Researcher: The target is ribosome maturation factor RimP from Corynebacterium: MAFPSEQTLKNFLEPLVAERGLDVEQIKTTKAGKKSQVAIRLDGDVRPNSDVLEEMSRTIGDAFDAAEEAGELNFGAGYTLEISTPGVDLPLSEPRHFRRNRGRKIKSSQGEFRIGALSDDEVNVIVVTSARDIAKVQVQRLENLVGSVVEIEFAPAPVVEQDIVELSFEAAKELEAED

The starting nanobody, numbered sequentially like the target, is: QVQLQESGGGLVAAGGSLRLSCAASGNIKRIYARGWYRQAPGKERELVASIMVNGNTDYADSVKGRFTISRDNAKNTVYLAMASLKPEDTAVYYCAAQRKLLLSRFTENLGDVDYWGQGTQVTVSS

Computed backbone of the complex, before any changes:
Amino acid sequence: MAFPSEQTLKNFLEPLVAERGLDVEQIKTTKAGKKSQVAIRLDGDVRPNSDVLEEMSRTIGDAFDAAEEAGELNFGAGYTLEISTPGVDLPLSEPRHFRRNRGRKIKSSQGEFRIGALSDDEVNVIVVTSARDIAKVQVQRLENLVGSVVEIEFAPAPVVEQDIVELSFEAAKELEAED
Amino acid sequence: QVQLQESGGGLVAAGGSLRLSCAASGNIKRIYARGWYRQAPGKERELVASIMVNGNTDYADSVKGRFTISRDNAKNTVYLAMASLKPEDTAVYYCAAQRKLLLSRFTENLGDVDYWGQGTQVTVSS
Repeated sequence: MAFPSEQTLKNFLEPLVAERGLDVEQIKTTKAGKKSQVAIRLDGDVRPNSDVLEEMSRTIGDAFDAAEEAGELNFGAGYTLEISTPGVDLPLSEPRHFRRNRGRKIKSSQGEFRIGALSDDEVNVIVVTSARDIAKVQVQRLENLVGSVVEIEFAPAPVVEQDIVELSFEAAKELEAED
Repeated sequence: QVQLQESGGGLVAAGGSLRLSCAASGNIKRIYARGWYRQAPGKERELVASIMVNGNTDYADSVKGRFTISRDNAKNTVYLAMASLKPEDTAVYYCAAQRKLLLSRFTENLGDVDYWGQGTQVTVSS
């Protein structure tokens, strides 16, 4: 039995981390000499702190050990485990990613936007753009923003943009630009 | 087009209270901010209080702790509760609304206000 694929590990871990309210956002396996490194990025609606990540490291390690004893997984000569949260460079692809980055500025193929509320069905999202000291509110289909990357900002967002992204989807939609 | 109508002004003794109301009518959608300004004789019109679409409020330093801005969205009405009134609060009070989504502060430029009410006189006797 070969070293587990990233997809195999993801399928194995998803139900386990879901019990803690978390998602598996990324798994990377890398050969490093005799052992493989398994890097797992976790996130949730409440972003895990270091204590939660340490707890998950133990829980995942125990689950891997049990699966290896049961013959379900084979880690060969062994592995090292790294548990962390996603970096800002992870592209946004799921509604939860946009929900969790509300208020952040993103760069997309459609332009740069500040992310507001999602509609209840998560098909649409409020976005705010700015040009020449004028803010503009738009409703965008979330699918059109898949692949966007969060921008690092060194200054606070303009007050008008902060005000808008705090609104519910329906309240912000009332401010949508016509045209 | 938005019409703003103030009410509740009048004469009151120092230390007293008044509540101003500003009813909005017409095409009131897409109002970003509403507020109260005042103009005493011989002085520039100045911001008293504002309430943003998200409910955030701001107050002039001279009225903090004494005045409270609030709103009733069902009635399209904004209120200014004024307590512990002083003779220096004597002014014409104007209701204001802003539709523009300017990145600058709403209240720093009177030209950025899109709609003004007619004003209501508040007189505080010593």

Modeller: All structures and binding outcomes here are computed, not measured.

Researcher: The first trial is Arg30Asn in the binder's CDR1. Arg30 forms a salt bridge with target Glu178 and a hydrogen bond to the Glu176 backbone. What happens?

Modeller: The mutation is predicted to weaken binding, and the complex cannot be placed reliably. Giving up the salt bridge with nothing to replace it is a likely cause.

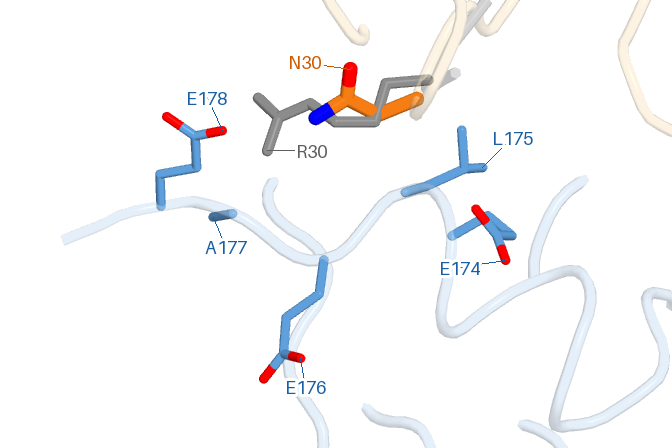
Arg30Asn near target Glu176 and Glu178, with the old side chain gray, the new one orange and target residues blue. Only one of the repeated predictions is pictured each time, with dashes for its possible hydrogen bonds; the text counts only contacts that most of the models share.

Researcher: What about Tyr32Glu+Asn54Lys? Tyr32 rests against target Val160 and hydrogen-bonds to Asp163, while Asn54, in CDR2, hydrogen-bonds to Asp163 and Glu166.

Modeller: Predicted binding is greatly reduced, and the binding mode is uncertain. Glutamate may be repelled by Asp163, though either mutation could be responsible.

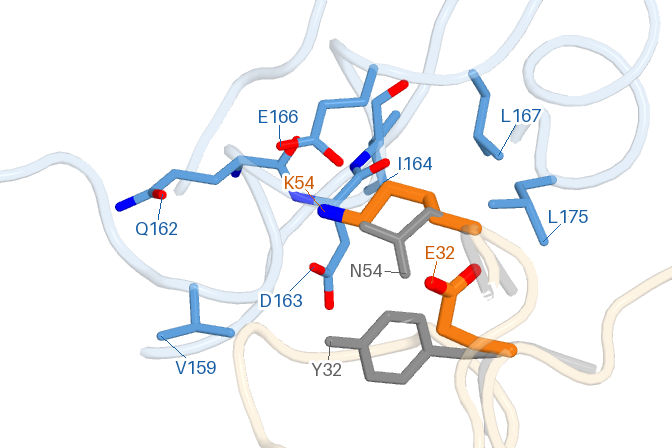
Tyr32Glu+Asn54Lys laid onto the earlier pose, near target Asp163 and Glu166.

Researcher: And Arg30Val+Tyr32Phe, at the positions contacting target Glu178 and Asp163?

Modeller: It scores far below the starting design, without a dependable pose. Neither new side chain can hydrogen-bond, which probably suits these acidic neighbors poorly.

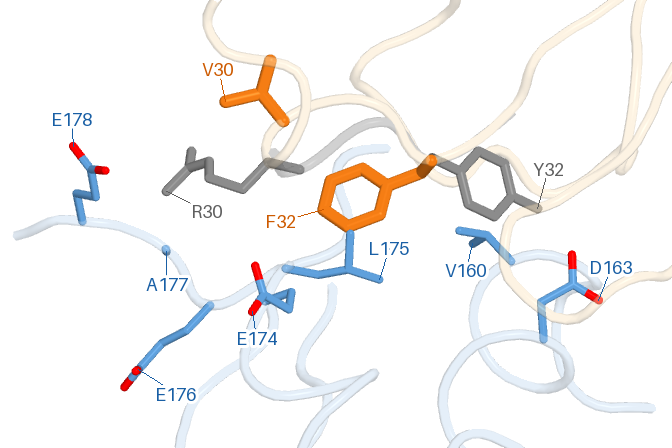
Arg30Val+Tyr32Phe laid onto the earlier pose, near target Asp163 and Glu178.

Researcher: Next is Asn56Arg in CDR2, where Asn56 only grazes target Asp163 and Glu166.

Modeller: This is predicted to strengthen binding and becomes the running best. Arg56 forms a salt bridge with Asp163 on a target helix. Its length and positive charge probably turn a marginal contact into a useful one.

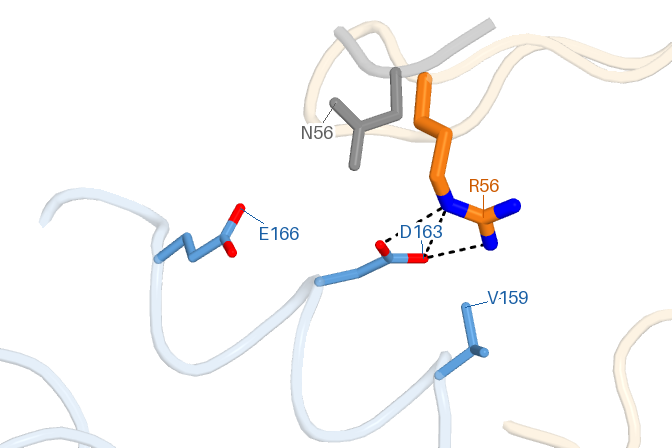
Asn56Arg near target Val159, Asp163 and Glu166.

Researcher: What does Tyr32Phe do alone? In the running best, Tyr32 lies against target Val160 and Asp163 and hydrogen-bonds to the latter.

Modeller: The variant is predicted to bind much more weakly, with no trustworthy placement. Only the hydroxyl is removed, so that group appears important, probably as a partner for Asp163.

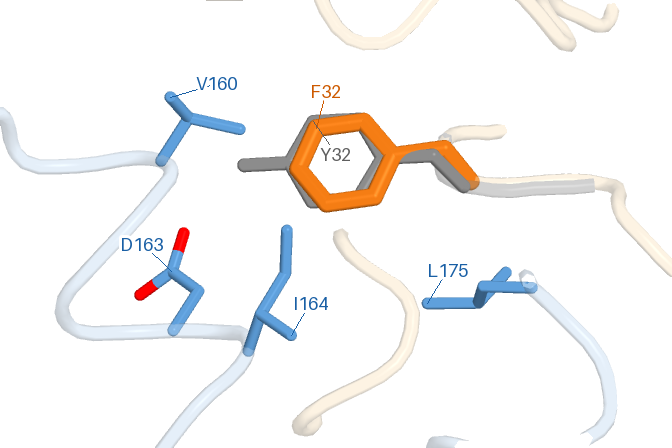
Tyr32Phe near target Val160 and Asp163.

Researcher: How about Tyr32Phe+Asn54Ser? Both original residues hydrogen-bond to target Asp163, and Asn54 also touches Leu167.

Modeller: The pair is computed to be unfavorable. Phe32 retains Val160 but loses the hydrogen bond, while Ser54 keeps its own bond and lets go of Leu167. The drop is smaller than with Tyr32Phe alone, so serine may partly compensate.

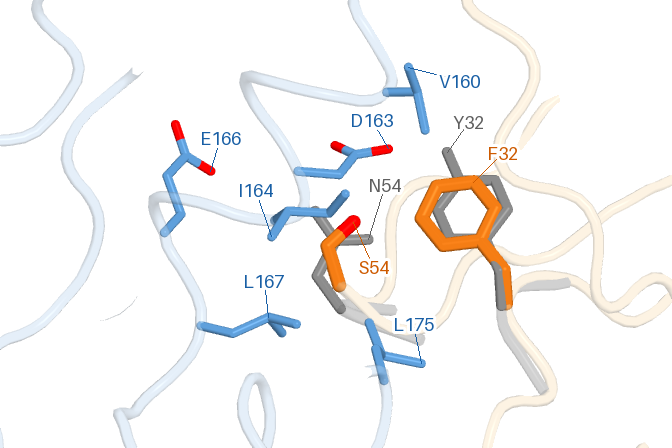
Tyr32Phe+Asn54Ser near target Val160, Asp163 and Leu167.

Researcher: Then comes Asn54Arg+Leu102Ile. Asn54 bonds to target Asp163, and Leu102, in CDR3, brushes Asp133, Ile134 and Val160.

Modeller: Predicted binding is reduced. Arg54 gains a salt bridge with Glu166 but gives up the hydrogen bond to Asp163, and Ile102 stays peripheral. That bond may be worth more than the added charge, although the mutations are not separated.

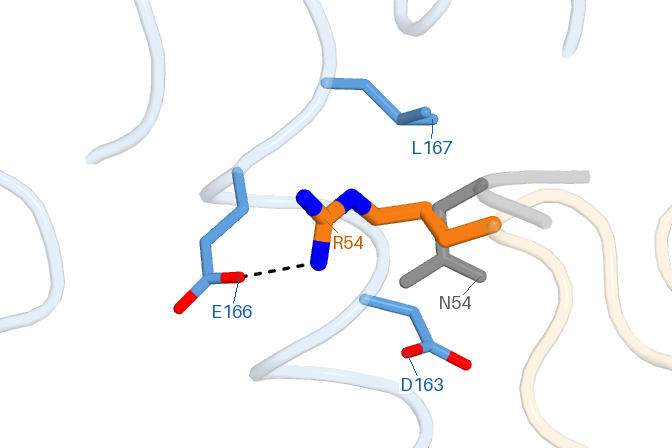
Asn54Arg near target Asp163, Glu166 and Leu167.

Researcher: And Asn54His+Leu102Glu, replacing the same residues beside target Asp163 and Asp133?

Modeller: These are predicted to weaken binding sharply, leaving the pose unresolved. Histidine may fit poorly against the helix, or glutamate may be repelled by Asp133.

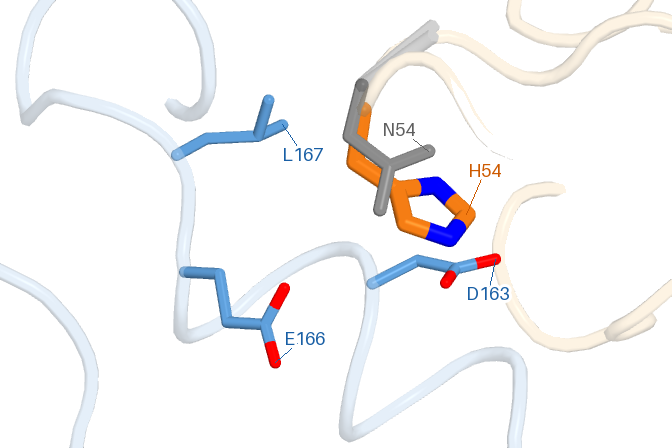
Asn54His laid onto the earlier pose, near target Asp163, Glu166 and Leu167.

Researcher: What of Lys29Arg+Tyr32Phe? Lys29, in CDR1, scarcely reaches target Glu174, and Tyr32 bonds to Asp163.

Modeller: It scores far below the running best. Arg29 makes a salt bridge with Glu174 and Phe32 adds contact with Leu175, but the bond to Asp163 goes, and binder Leu101 leaves Val160. The missing hydroxyl probably outweighs the gains.

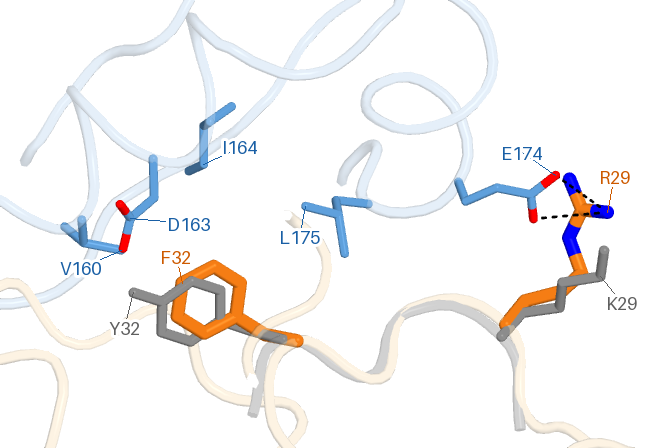
Lys29Arg+Tyr32Phe near target Asp163, Glu174 and Leu175.

Researcher: Now Leu101Ile, in CDR3. Leu101 pairs backbone to backbone with Ala135 on a target strand and nestles against Ala135, Val160 and Ile164.

Modeller: Predicted binding is essentially unchanged, and the running best stays. Ile101 keeps the pairing but loses Val160. Binder Tyr32 trades Val160 and its Asp163 bond for Leu175, while binder Ser104 gains hydrogen bonds to Asp133. The gains and losses may cancel.

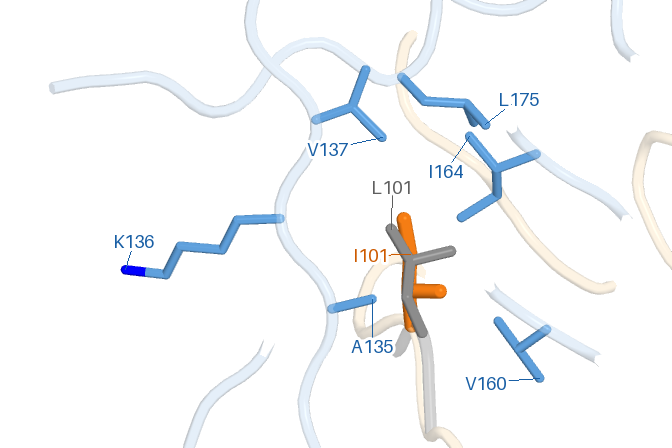
Leu101Ile near target Ala135, Val160 and Ile164.

Researcher: What about Met52Val+Phe106Pro? Met52, in CDR2, skims target Asp163, and Phe106, in CDR3, has no lasting target contact.

Modeller: Predicted binding is improved, and both mutations are carried forward. Val52 remains marginal, while Pro106 meets Val159. Binder Leu103 gains Glu161, and binder Ser104 hydrogen-bonds to Asp133. Proline may steady CDR3, but neither mutation can be credited alone.

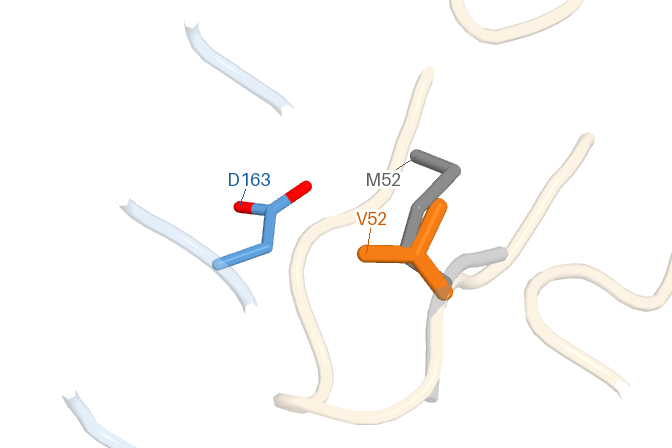
Met52Val near target Asp163.

Researcher: Next is Lys29Arg+Val53Ile+Arg56Gln+Leu101Ile. Lys29 grazes target Glu174, Val53 touches Leu167 and Leu175, Arg56 pairs with Asp163, and Leu101 contacts Ala135, Val160 and Ile164.

Modeller: The set is computed to be strongly unfavorable. Arg29 stays marginal, Ile53 loses Leu167, Gln56 cannot keep the salt bridge, and Ile101 swaps Val160 for Leu175. Binder Tyr32 also loses Val160 and its Asp163 bond. The loosened hold on Asp163 is a plausible cause.

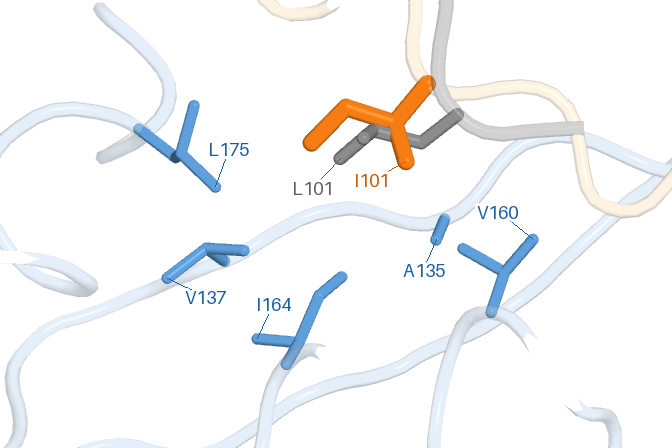
Leu101Ile near target Ala135, Ile164 and Leu175.

Researcher: And Lys29Arg+Arg30Gly+Asn54Ser+Leu102Pro? Lys29 grazes target Glu174, while Arg30 bonds to its backbone and forms a salt bridge with Glu178. Asn54 bonds to Asp163 and Glu166, and Leu102 brushes Asp133, Ile134 and Val160.

Modeller: This variant is predicted to bind more tightly and becomes the running best. Arg29 forms a salt bridge with Glu174, perhaps replacing the one Gly30 gives up. Ser54 keeps the bonds to Asp163 and Glu166, and Pro102 remains peripheral. Binder Val52, Arg56 and Leu103 gain contact with Asp163, Val159 and Ile134 respectively, though Ser104 loses its Asp133 bonds. The loops may sit more snugly, but no mutation is isolated.

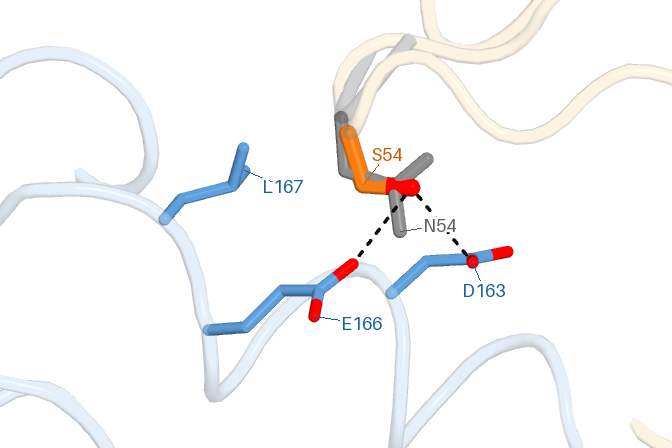
Asn54Ser near target Asp163, Glu166 and Leu167.

Researcher: How does Gly30Glu+Val52Ala+Ser54Thr+Pro106Asn fare? Gly30 lightly touches target Glu174 and Leu175, Val52 rests on Asp163, Ser54 bonds to Asp163 and Glu166, and Pro106 now only skims Val159 and Val160.

Modeller: Predicted binding is much reduced, and no reliable pose emerges. Glu30 brings negative charge toward an acidic stretch, one possible cause among several.

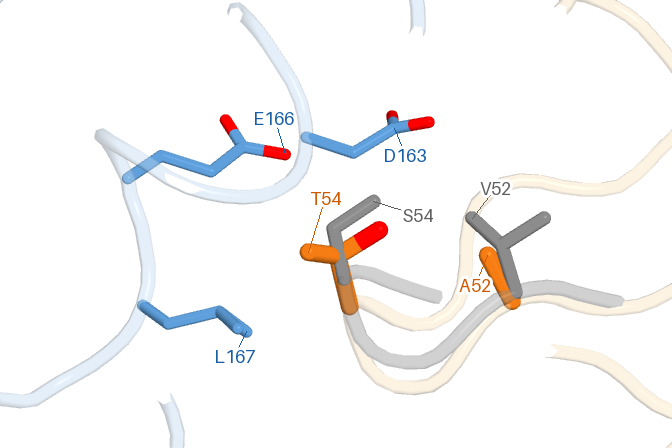
Val52Ala+Ser54Thr laid onto the earlier pose, near target Asp163 and Glu166.

Researcher: What about Lys100Asn+Leu101Ser in CDR3? Lys100 leans on target Ile134, and Leu101 pairs with the Ala135 backbone while touching Val160 and Ile164.

Modeller: It scores below the running best. The binder shifts, with Asn100 taking over the Ala135 pairing and Ser101 moving to Ile134. Binder Arg29 loses its salt bridge and Leu103 its backbone bond to Asp133, despite some new contacts elsewhere. Serine is probably too small and polar to fill leucine's place.

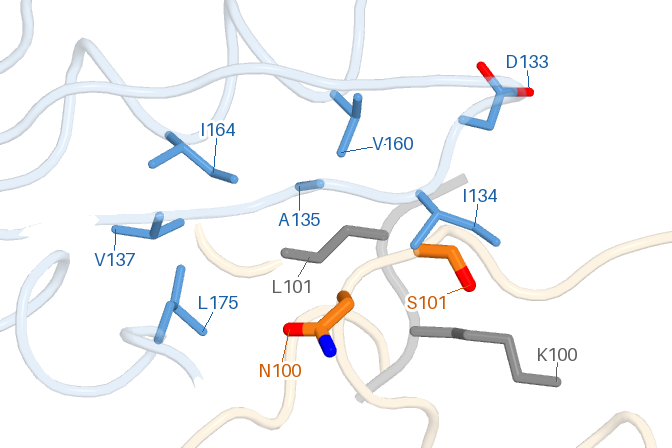
Lys100Asn+Leu101Ser near target Ile134, Ala135, Val160 and Ile164.

Researcher: Then Tyr32Val+Arg56Phe+Leu103Val+Pro106Leu. Tyr32 and Arg56 engage target Asp163, and Pro106 skims Val159 and Val160. Leu103 bonds to the Asp133 backbone and touches Ser130, Ile134, Ala135, Pro158 and Glu161.

Modeller: Together they are predicted to weaken binding greatly, and the placement is uncertain. Removing polar partners of Asp163 while shortening a well-surrounded leucine could account for it.

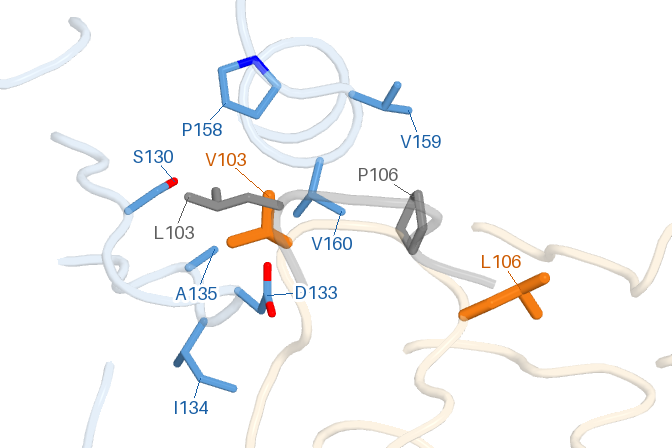
Leu103Val+Pro106Leu laid onto the earlier pose, near target Asp133, Pro158 and Val159.

Researcher: And Val52Ile+Ser54Gly+Pro102Gly+Pro106Leu? Val52 rests on target Asp163, Ser54 bonds to Asp163 and Glu166, and the prolines lightly touch Val160 and nearby residues.

Modeller: The variant is predicted to bind far more weakly. Ile52 keeps its contact, but Gly54 loses the hydrogen bonds, Gly102 stays peripheral and Leu106 has no stable partner. Binder Leu103 gains backbone bonds to Val159 and Val160, while Arg29 loses Glu174. Lost polar contacts and a floppier CDR3 may both contribute.

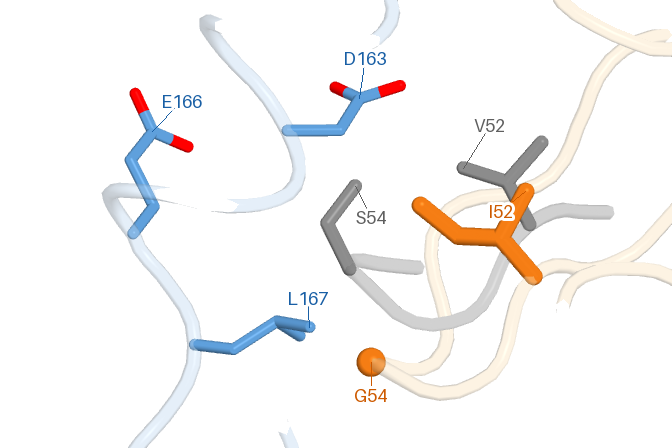
Val52Ile+Ser54Gly near target Asp163, Glu166 and Leu167.

Researcher: Which design is best overall?

Modeller: The one carrying Lys29Arg+Arg30Gly+Met52Val+Asn54Ser+Asn56Arg+Leu102Pro+Phe106Pro. It is predicted to bind far more tightly than the start, with moderate confidence in its interface.

Its sequence is: QVQLQESGGGLVAAGGSLRLSCAASGNIRGIYARGWYRQAPGKERELVASIVVSGRTDYADSVKGRFTISRDNAKNTVYLAMASLKPEDTAVYYCAAQRKLPLSRPTENLGDVDYWGQGTQVTVSS

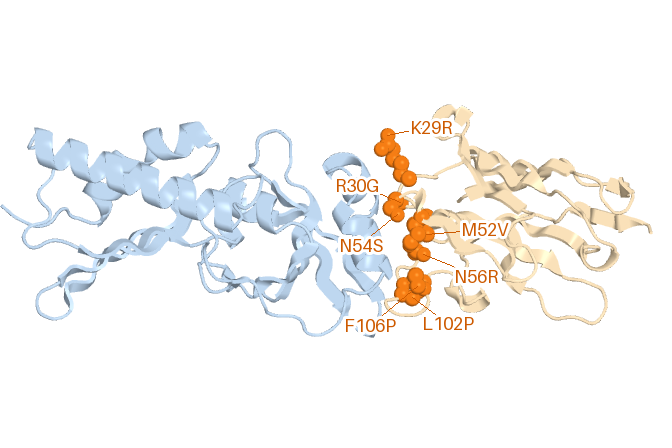
The final complex, with the target pale blue, the binder pale orange and side chains that differ from the start as orange spheres.

Researcher: What does this target want from a binder?

Modeller: The predictions favor surrounding target Asp163 with a tyrosine at binder position 32, a small hydrogen-bonding residue such as serine or asparagine at 54, and an arginine at 56. They also favor a CDR1 arginine reaching Glu174 or Glu178, and Val53 against Leu167.

In CDR3, they favor leucine or isoleucine at 101 and leucine at 103, combining hydrophobic packing with backbone bonds to target Ala135 and Asp133. Prolines at 102 and 106 fit, though their individual value is unknown.

They disfavor removing the Tyr32 hydroxyl. Less certainly, because these mutations come in combinations, they disfavor bulky residues or glycine at 54, a small polar residue at 101, and glutamates facing this acidic surface.